The target is the surface antigen domain-containing protein from Skermanella.

Target sequence: MRSIRFLVLAGALVFPMQSAEAQLLFGSRLGEAHYQGDDTRIISQIGADMLRNAPDGETRSWSNPQTGHHGEITVIRSYRMKNMPCRDARVNGVLGANSISYVLPVCQIADGTWKIAAH

Starting binder sequence: GISEEEFERRKQEIIDEVLKTGDFQSLVDKVARLIVADDNPDIDEDGEPGYWDIETFLKTFKTVLKEIIIKLAQ

Modelled complex:
Amino acid sequence: MRSIRFLVLAGALVFPMQSAEAQLLFGSRLGEAHYQGDDTRIISQIGADMLRNAPDGETRSWSNPQTGHHGEITVIRSYRMKNMPCRDARVNGVLGANSISYVLPVCQIADGTWKIAAH
Amino acid sequence: GISEEEFERRKQEIIDEVLKTGDFQSLVDKVARLIVADDNPDIDEDGEPGYWDIETFLKTFKTVLKEIIIKLAQ
Repeated sequence: MRSIRFLVLAGALVFPMQSAEAQLLFGSRLGEAHYQGDDTRIISQIGADMLRNAPDGETRSWSNPQTGHHGEITVIRSYRMKNMPCRDARVNGVLGANSISYVLPVCQIADGTWKIAAH
Repeated sequence: GISEEEFERRKQEIIDEVLKTGDFQSLVDKVARLIVADDNPDIDEDGEPGYWDIETFLKTFKTVLKEIIIKLAQ
């Protein structure tokens, strides 16, 4: 009596259901994990104002009611590179079920605008 | 910048690594670095490196990340 029940349970648990569920969850997570709508414009407007006006350490929120996406921008530090003022800015986002974070180095060029500096 | 062929090669390397490891945060950082390498503006007459418009970078980042996500779903 015990041998029949054992064999059925072992066969059912190992096979493909967990792999398919992982692939579905992974695919769904990646499908939500990018900027949408006006996200990039909103981030760039807030970021540009912060680079001009915010002290190091300041954090401001960004949000997009159209997408429901939101996050924070932090000015981390200021330094000089080849006589240009430069700053590191951390950009965070909560984009659906996922979050992203990265640091952008930006420098103030001769016309007074702030641009991402390639290192 | 880098050539279109080299950009596509590096993009495929990022895709392959994410498929192997499942590390989504590594994808985001690697894509940001790839874009900076691709659109490296011409060095100006004084030898200064070129610089990227912030909104243009974010729009490019949005586009490239979406392309990679679509390929990962295949």

All structures and binding outcomes here are computational predictions, not assay results.

## Step 1: E48W and E55K

In the starting design, our first reference, binder loop residue E48 grazes target K82, and E55 in helix 3 rests against target S44. If we introduce E48W and E55K, we expect steady binding, so the reference stays. The pose shifts: W48 lies against target M81, K82, M84, C107, A117 and H119, while K55 hardly reaches target S44. The added contact may be worth little, or the replacements may offset each other.

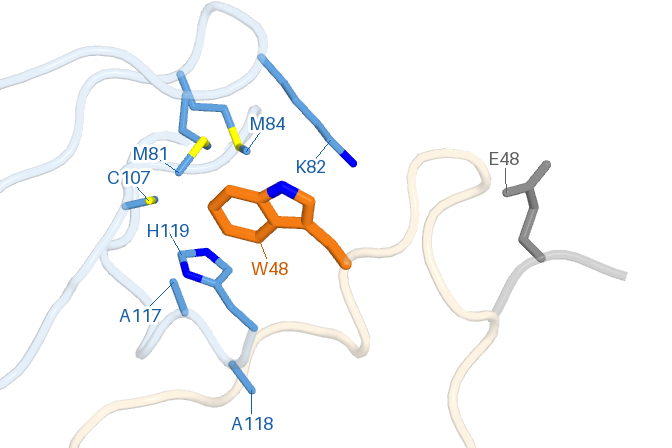
E48W (old side chain gray, new orange), with the old binder overlaid on the new pose and target M81, K82, M84 and H119 in blue. Each close-up shows one of several predicted models, with close polar atoms joined by dashes; the text counts only contacts that most of the models share.

## Step 2: F24V and D53P

Binder F24 in helix 2 contacts target L30, A33 and I100, while loop residue D53 brushes target K115. The F24V/D53P mutant should bind less avidly than the reference and is dropped. It cannot be placed reliably on the target. Valine may cover too little nonpolar surface, or proline may strain the loop.

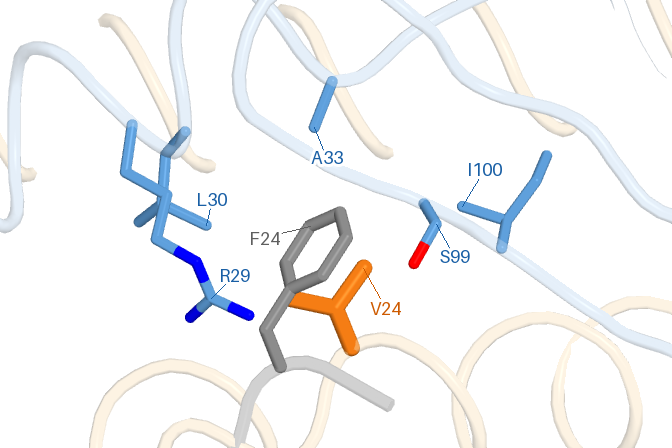
F24V overlaid on the earlier pose, near target L30, A33 and I100.

## Step 3: V28F and L72W

Binder V28 in helix 2 meets target I100, and L72 in helix 3 just reaches target L30. The predicted effect of V28F with L72W is weaker binding, so neither is kept. The binding pose is uncertain, but either larger side chain could crowd the interface.

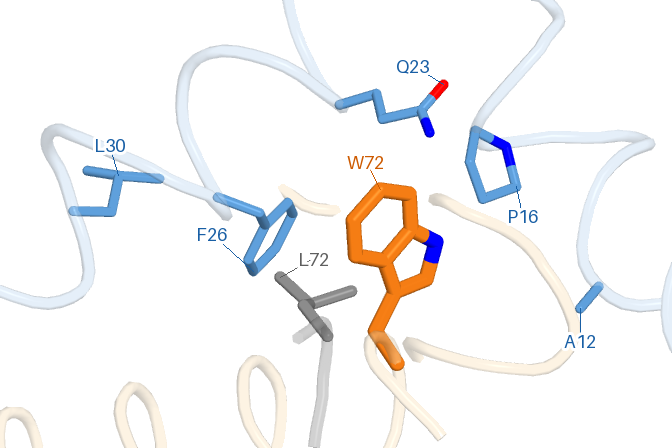
L72W with target Q23, F26 and L30.

## Step 4: G22A

G22A adds a methyl group to a binder loop residue with no consistent target contact. After this replacement, the binder is predicted to bind more loosely, and glycine stays. No dependable pose emerges, and contacts do not explain the loss. The loop may need a backbone conformation that glycine adopts more easily.

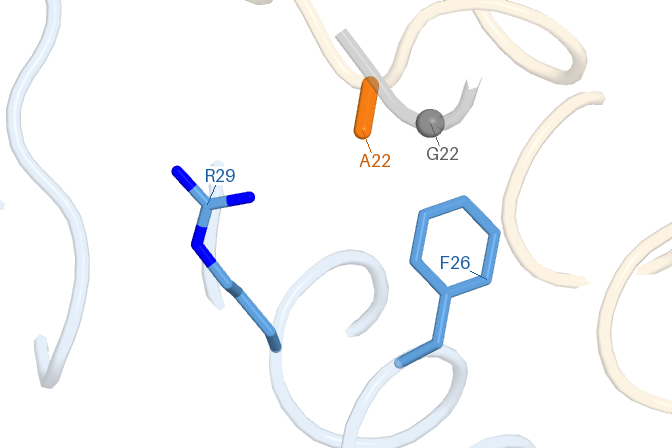
G22A overlaid on the earlier pose, with target F26 and R29.

## Step 5: E55N and L65S

In binder helix 3, E55 touches target S44 and L65 leans on target H34. Relative to the reference, E55N with L65S is predicted to make a poorer binder, and both are discarded. The new contacts are unresolved. Losing leucine's cover of the histidine ring is a plausible cost, though neither replacement is tested alone.

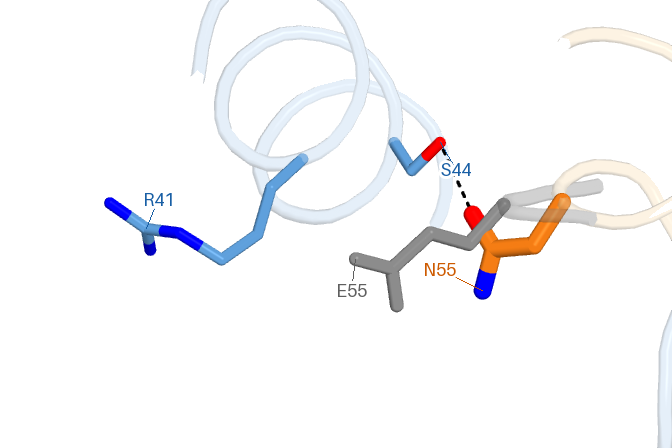
E55N with target R41 and S44.

## Step 6: D53Y and F61M

Binder D53 lightly touches target K115, while F61 in helix 3 sits against target Y35 and Y102. If we introduce D53Y and F61M, we expect looser binding, so the reference stands. The model finds no convincing pose. Methionine may fit the tyrosines less well than a flat ring does, or the loop may miss its aspartate.

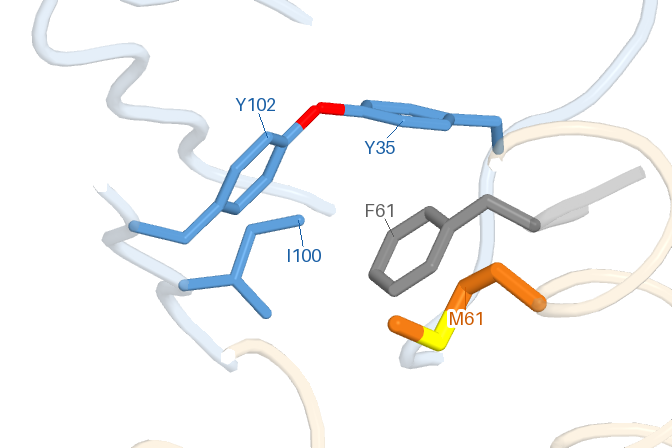
F61M overlaid on the earlier pose, near target Y35 and Y102.

## Step 7: V28W and L65P

Binder V28 contacts target I100, and binder L65 contacts target H34. The V28W/L65P mutant should bind less avidly than the reference and is set aside. Its placement is unclear. Proline probably disrupts the backbone hydrogen bonding of helix 3, and tryptophan may be too bulky for position 28.

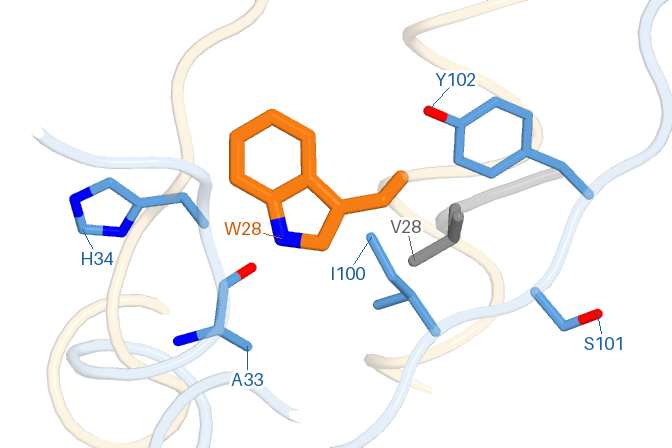
V28W overlaid on the earlier pose, near target I100 and Y102.

## Step 8: F57M

Binder F57 in helix 3 lies against target L104 and I116. The expected effect of F57M is that binding gets weaker, so phenylalanine stays. No reliable pose is found. Since methionine is also nonpolar, this patch appears to favor the ring's breadth and rigidity.

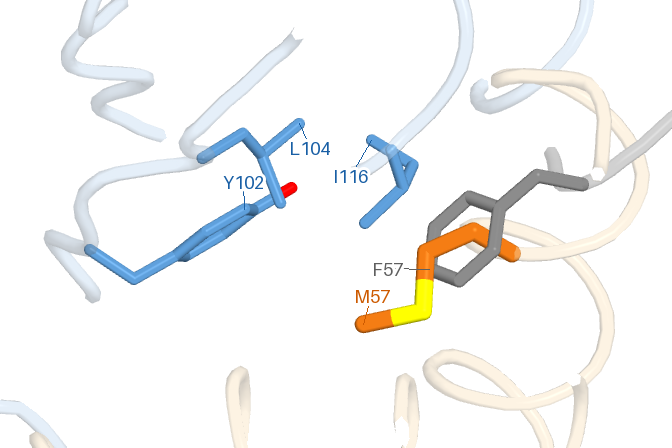
F57M with target Y102, L104 and I116.

## Step 9: F57N and L58S

Binder F57 covers target L104 and I116, and its neighbor L58 meets target T40 and I43. After F57N and L58S, the binder is expected to bind more loosely, and the pair is dropped. The pose is unresolved, but small polar side chains would presumably leave this largely hydrophobic surface poorly covered.

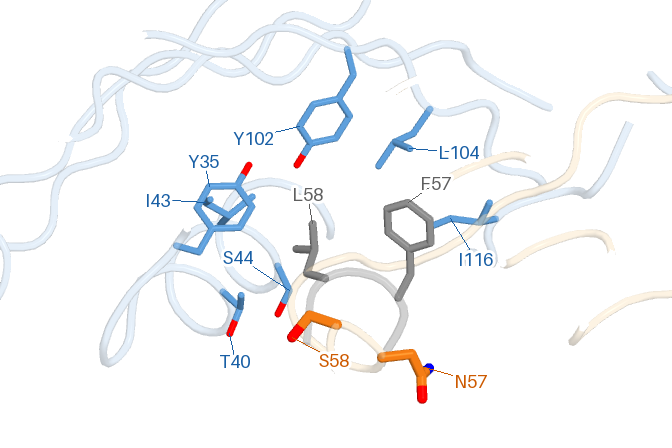
F57N and L58S overlaid on the earlier pose, near target T40, I43, L104 and I116.

## Step 10: D53Y and L65M

Binder D53 skims target K115, and binder L65 rests on target H34. Relative to the reference, D53Y with L65M should make a poorer binder, so neither is retained. The new contacts cannot be assigned. Aspartate may help stabilize the start of helix 3, but it is only ever replaced alongside another residue.

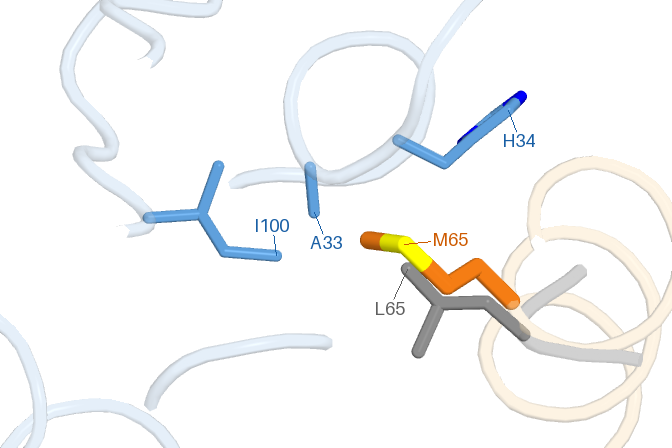
L65M with target A33, H34 and I100.

## Step 11: F61I and K66Q

In binder helix 3, F61 contacts target Y35 and Y102, and K66 grazes target H34. If we introduce F61I and K66Q, we expect looser binding, leaving the reference unchanged. No trustworthy pose results. As in step 6, losing the aromatic ring may be responsible, although the accompanying replacement could contribute.

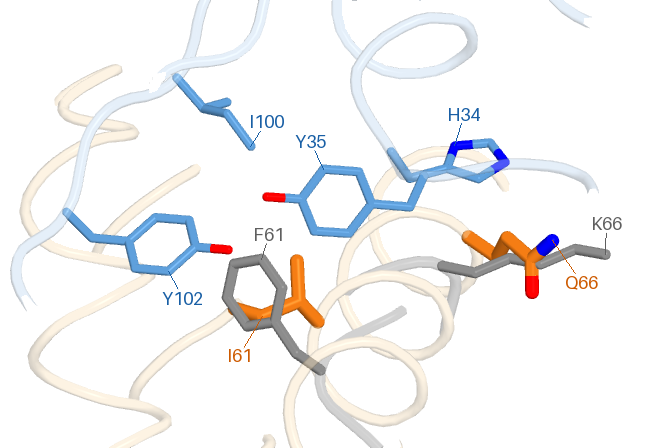
F61I and K66Q overlaid on the earlier pose, near target H34, Y35 and Y102.

## Step 12: W52V

W52, in the binder's strand, forms a backbone-to-backbone hydrogen bond with target I116. The W52V mutant is predicted to bind far more avidly than the reference, and it becomes the new reference. The hydrogen bond persists while the pose shifts, bringing binder F24 against target A22, Q23 and L24. Contacts at position 52 do not explain the gain. Valine favors strand conformations and may support the backbone pairing without tryptophan's bulk.

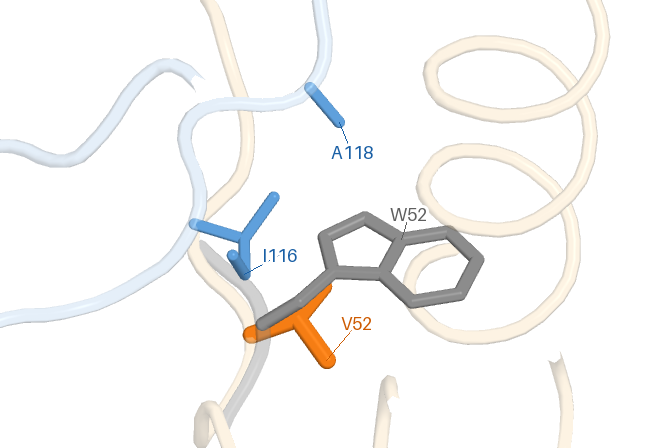
W52V with target I116 and A118.

## Step 13: E48L

In the new reference, binder E48 forms a salt bridge with target K82. The predicted effect of E48L is that binding gets neither stronger nor weaker, so glutamate stays. Leucine only brushes that lysine. The salt bridge seems to add little, perhaps because water competes for the charges.

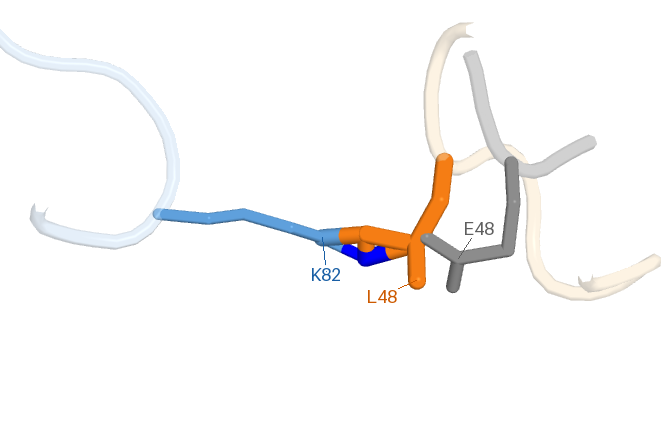
E48L with target K82.

## Step 14: Y51F and K62G

Binder strand residue Y51 nestles among target M84, C107, I109, K115 and A117, while binder K62 in helix 3 contacts target Y35 and T40. After Y51F and K62G, the binder is expected to bind as before, and the reference is kept. F51 preserves the ring's contacts and adds target M81, suggesting the hydroxyl is dispensable. G62 scarcely meets target H34 and Y35, but a shifted pose brings binder E55 and K59 against target T40, which may compensate.

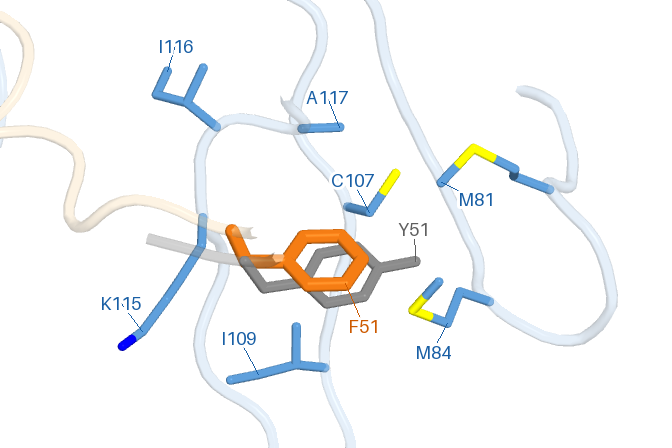
Y51F with target M81, M84, C107, I109, K115 and A117.

## Step 15: E48D and Y51M

Binder E48 pairs with target K82, and binder Y51 fills the patch around target M84 and I109. Relative to the reference, E48D with Y51M is predicted to make a poorer binder and is not kept. D48 retains the salt bridge and M51 touches the same residues as tyrosine, though binder F24 loses target L24 and I100. Since position 48 tolerates other replacements, the missing ring is the likelier cause.

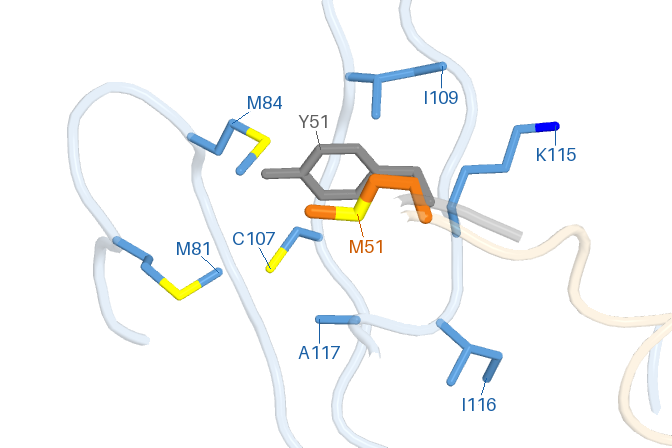
Y51M with target M84, C107, I109, K115 and A117.

## Step 16: V18Y and I69E

Binder V18 in helix 1 just reaches target M17, and I69 in helix 3 now contacts target L24 and F26. If we introduce V18Y and I69E, we expect tighter binding, and both enter the reference. In a shifted pose, E69 lies against target L30 and A33 and hydrogen-bonds to target H34 and the backbone of target G31 and E32. Y18 makes no lasting target contact. A better fit of position 69 to this target loop may explain the gain, but neither replacement is isolated.

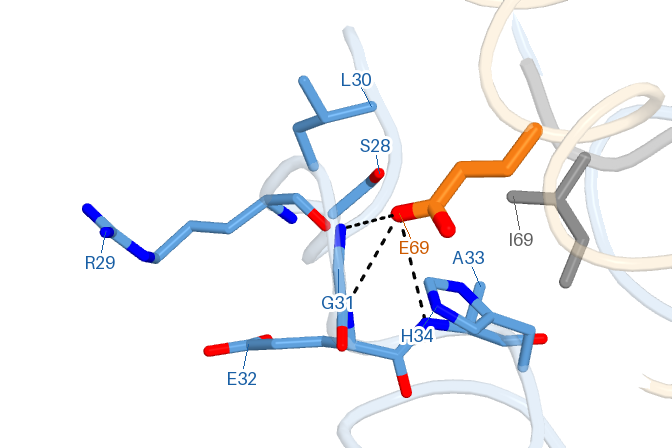
I69E with target L30, G31, E32, A33 and H34.

## Step 17: K20Q and E69M

Binder K20 in helix 1 has no regular target partner, while binder E69 hydrogen-bonds to the target loop. The K20Q/E69M mutant should bind about as well as the reference, which stays. Q20 also lacks a partner, M69 keeps only target A33, and binder K62 gains a hydrogen bond to the backbone of target G37. That bond may compensate, or a flexible, unbranched side chain at 69 may matter more than glutamate's hydrogen bonds.

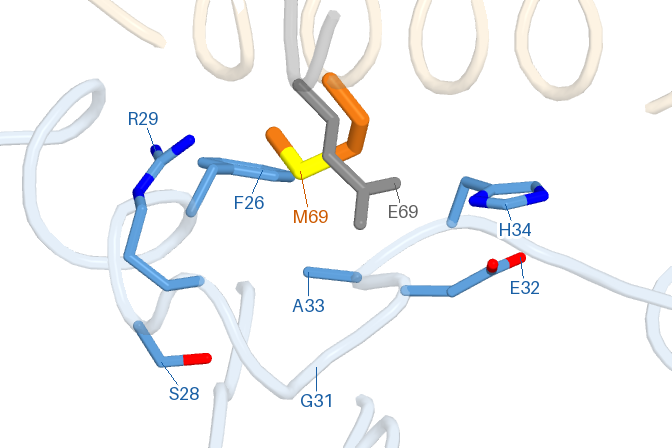
E69M with target G31, E32, A33 and H34.

## Step 18: F24E

Binder F24 now lies along target strand residues I100, S101 and Y102. The predicted effect of F24E is essentially unchanged binding, so phenylalanine is retained. E24 still touches target I100 and hydrogen-bonds to the backbone of target S101, which may make up for the lost ring.

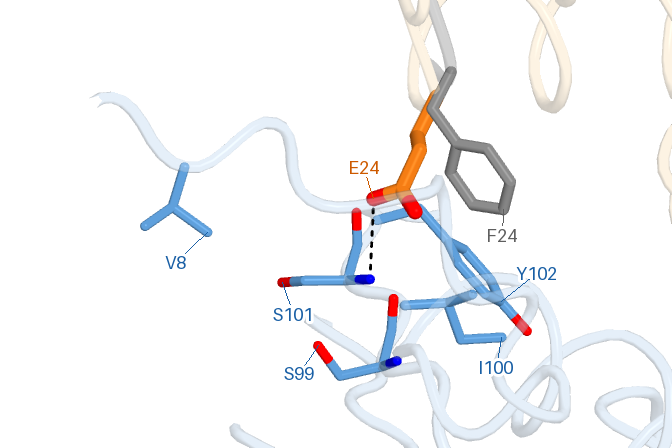
F24E with target I100, S101 and Y102.

## Final design and target preferences

The best design carries V18Y, W52V and I69E. It has a confidently modelled interface and is predicted to bind far better than the start.

Final binder sequence: GISEEEFERRKQEIIDEYLKTGDFQSLVDKVARLIVADDNPDIDEDGEPGYVDIETFLKTFKTVLKEIEIKLAQ

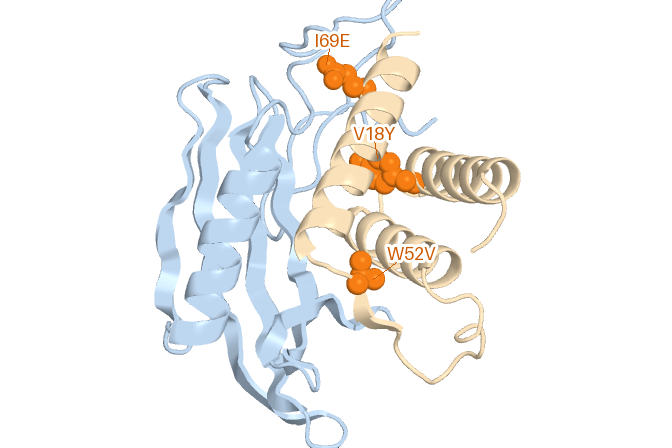
The final complex, with the target pale blue, the binder pale orange and side chains that differ from the start as orange spheres.

The predictions favor a short binder strand whose G50 and V52 pair with the backbone of target A118 and I116. Valine is strongly preferred over tryptophan at 52, and an aromatic ring at 51 appears to suit the patch around target M84 and I109.

Along binder helix 3, they favor large nonpolar side chains: F57 against target L104 and I116, L58 against target T40 and I43, F61 against target Y35 and Y102, and L65 against target H34. Of these, only F57 is tested alone. At 69, glutamate suits the target loop, and methionine appears acceptable. Binder positions 48 and 62 look permissive, and 24 accepts glutamate in the final design.

The predictions argue against methionine at binder position 57 and alanine at 22. Paired replacements also suggest avoiding the loss of the rings at 51 and 61, bulky aromatics at 28, changes to D53, and serine or proline on the nonpolar face of helix 3.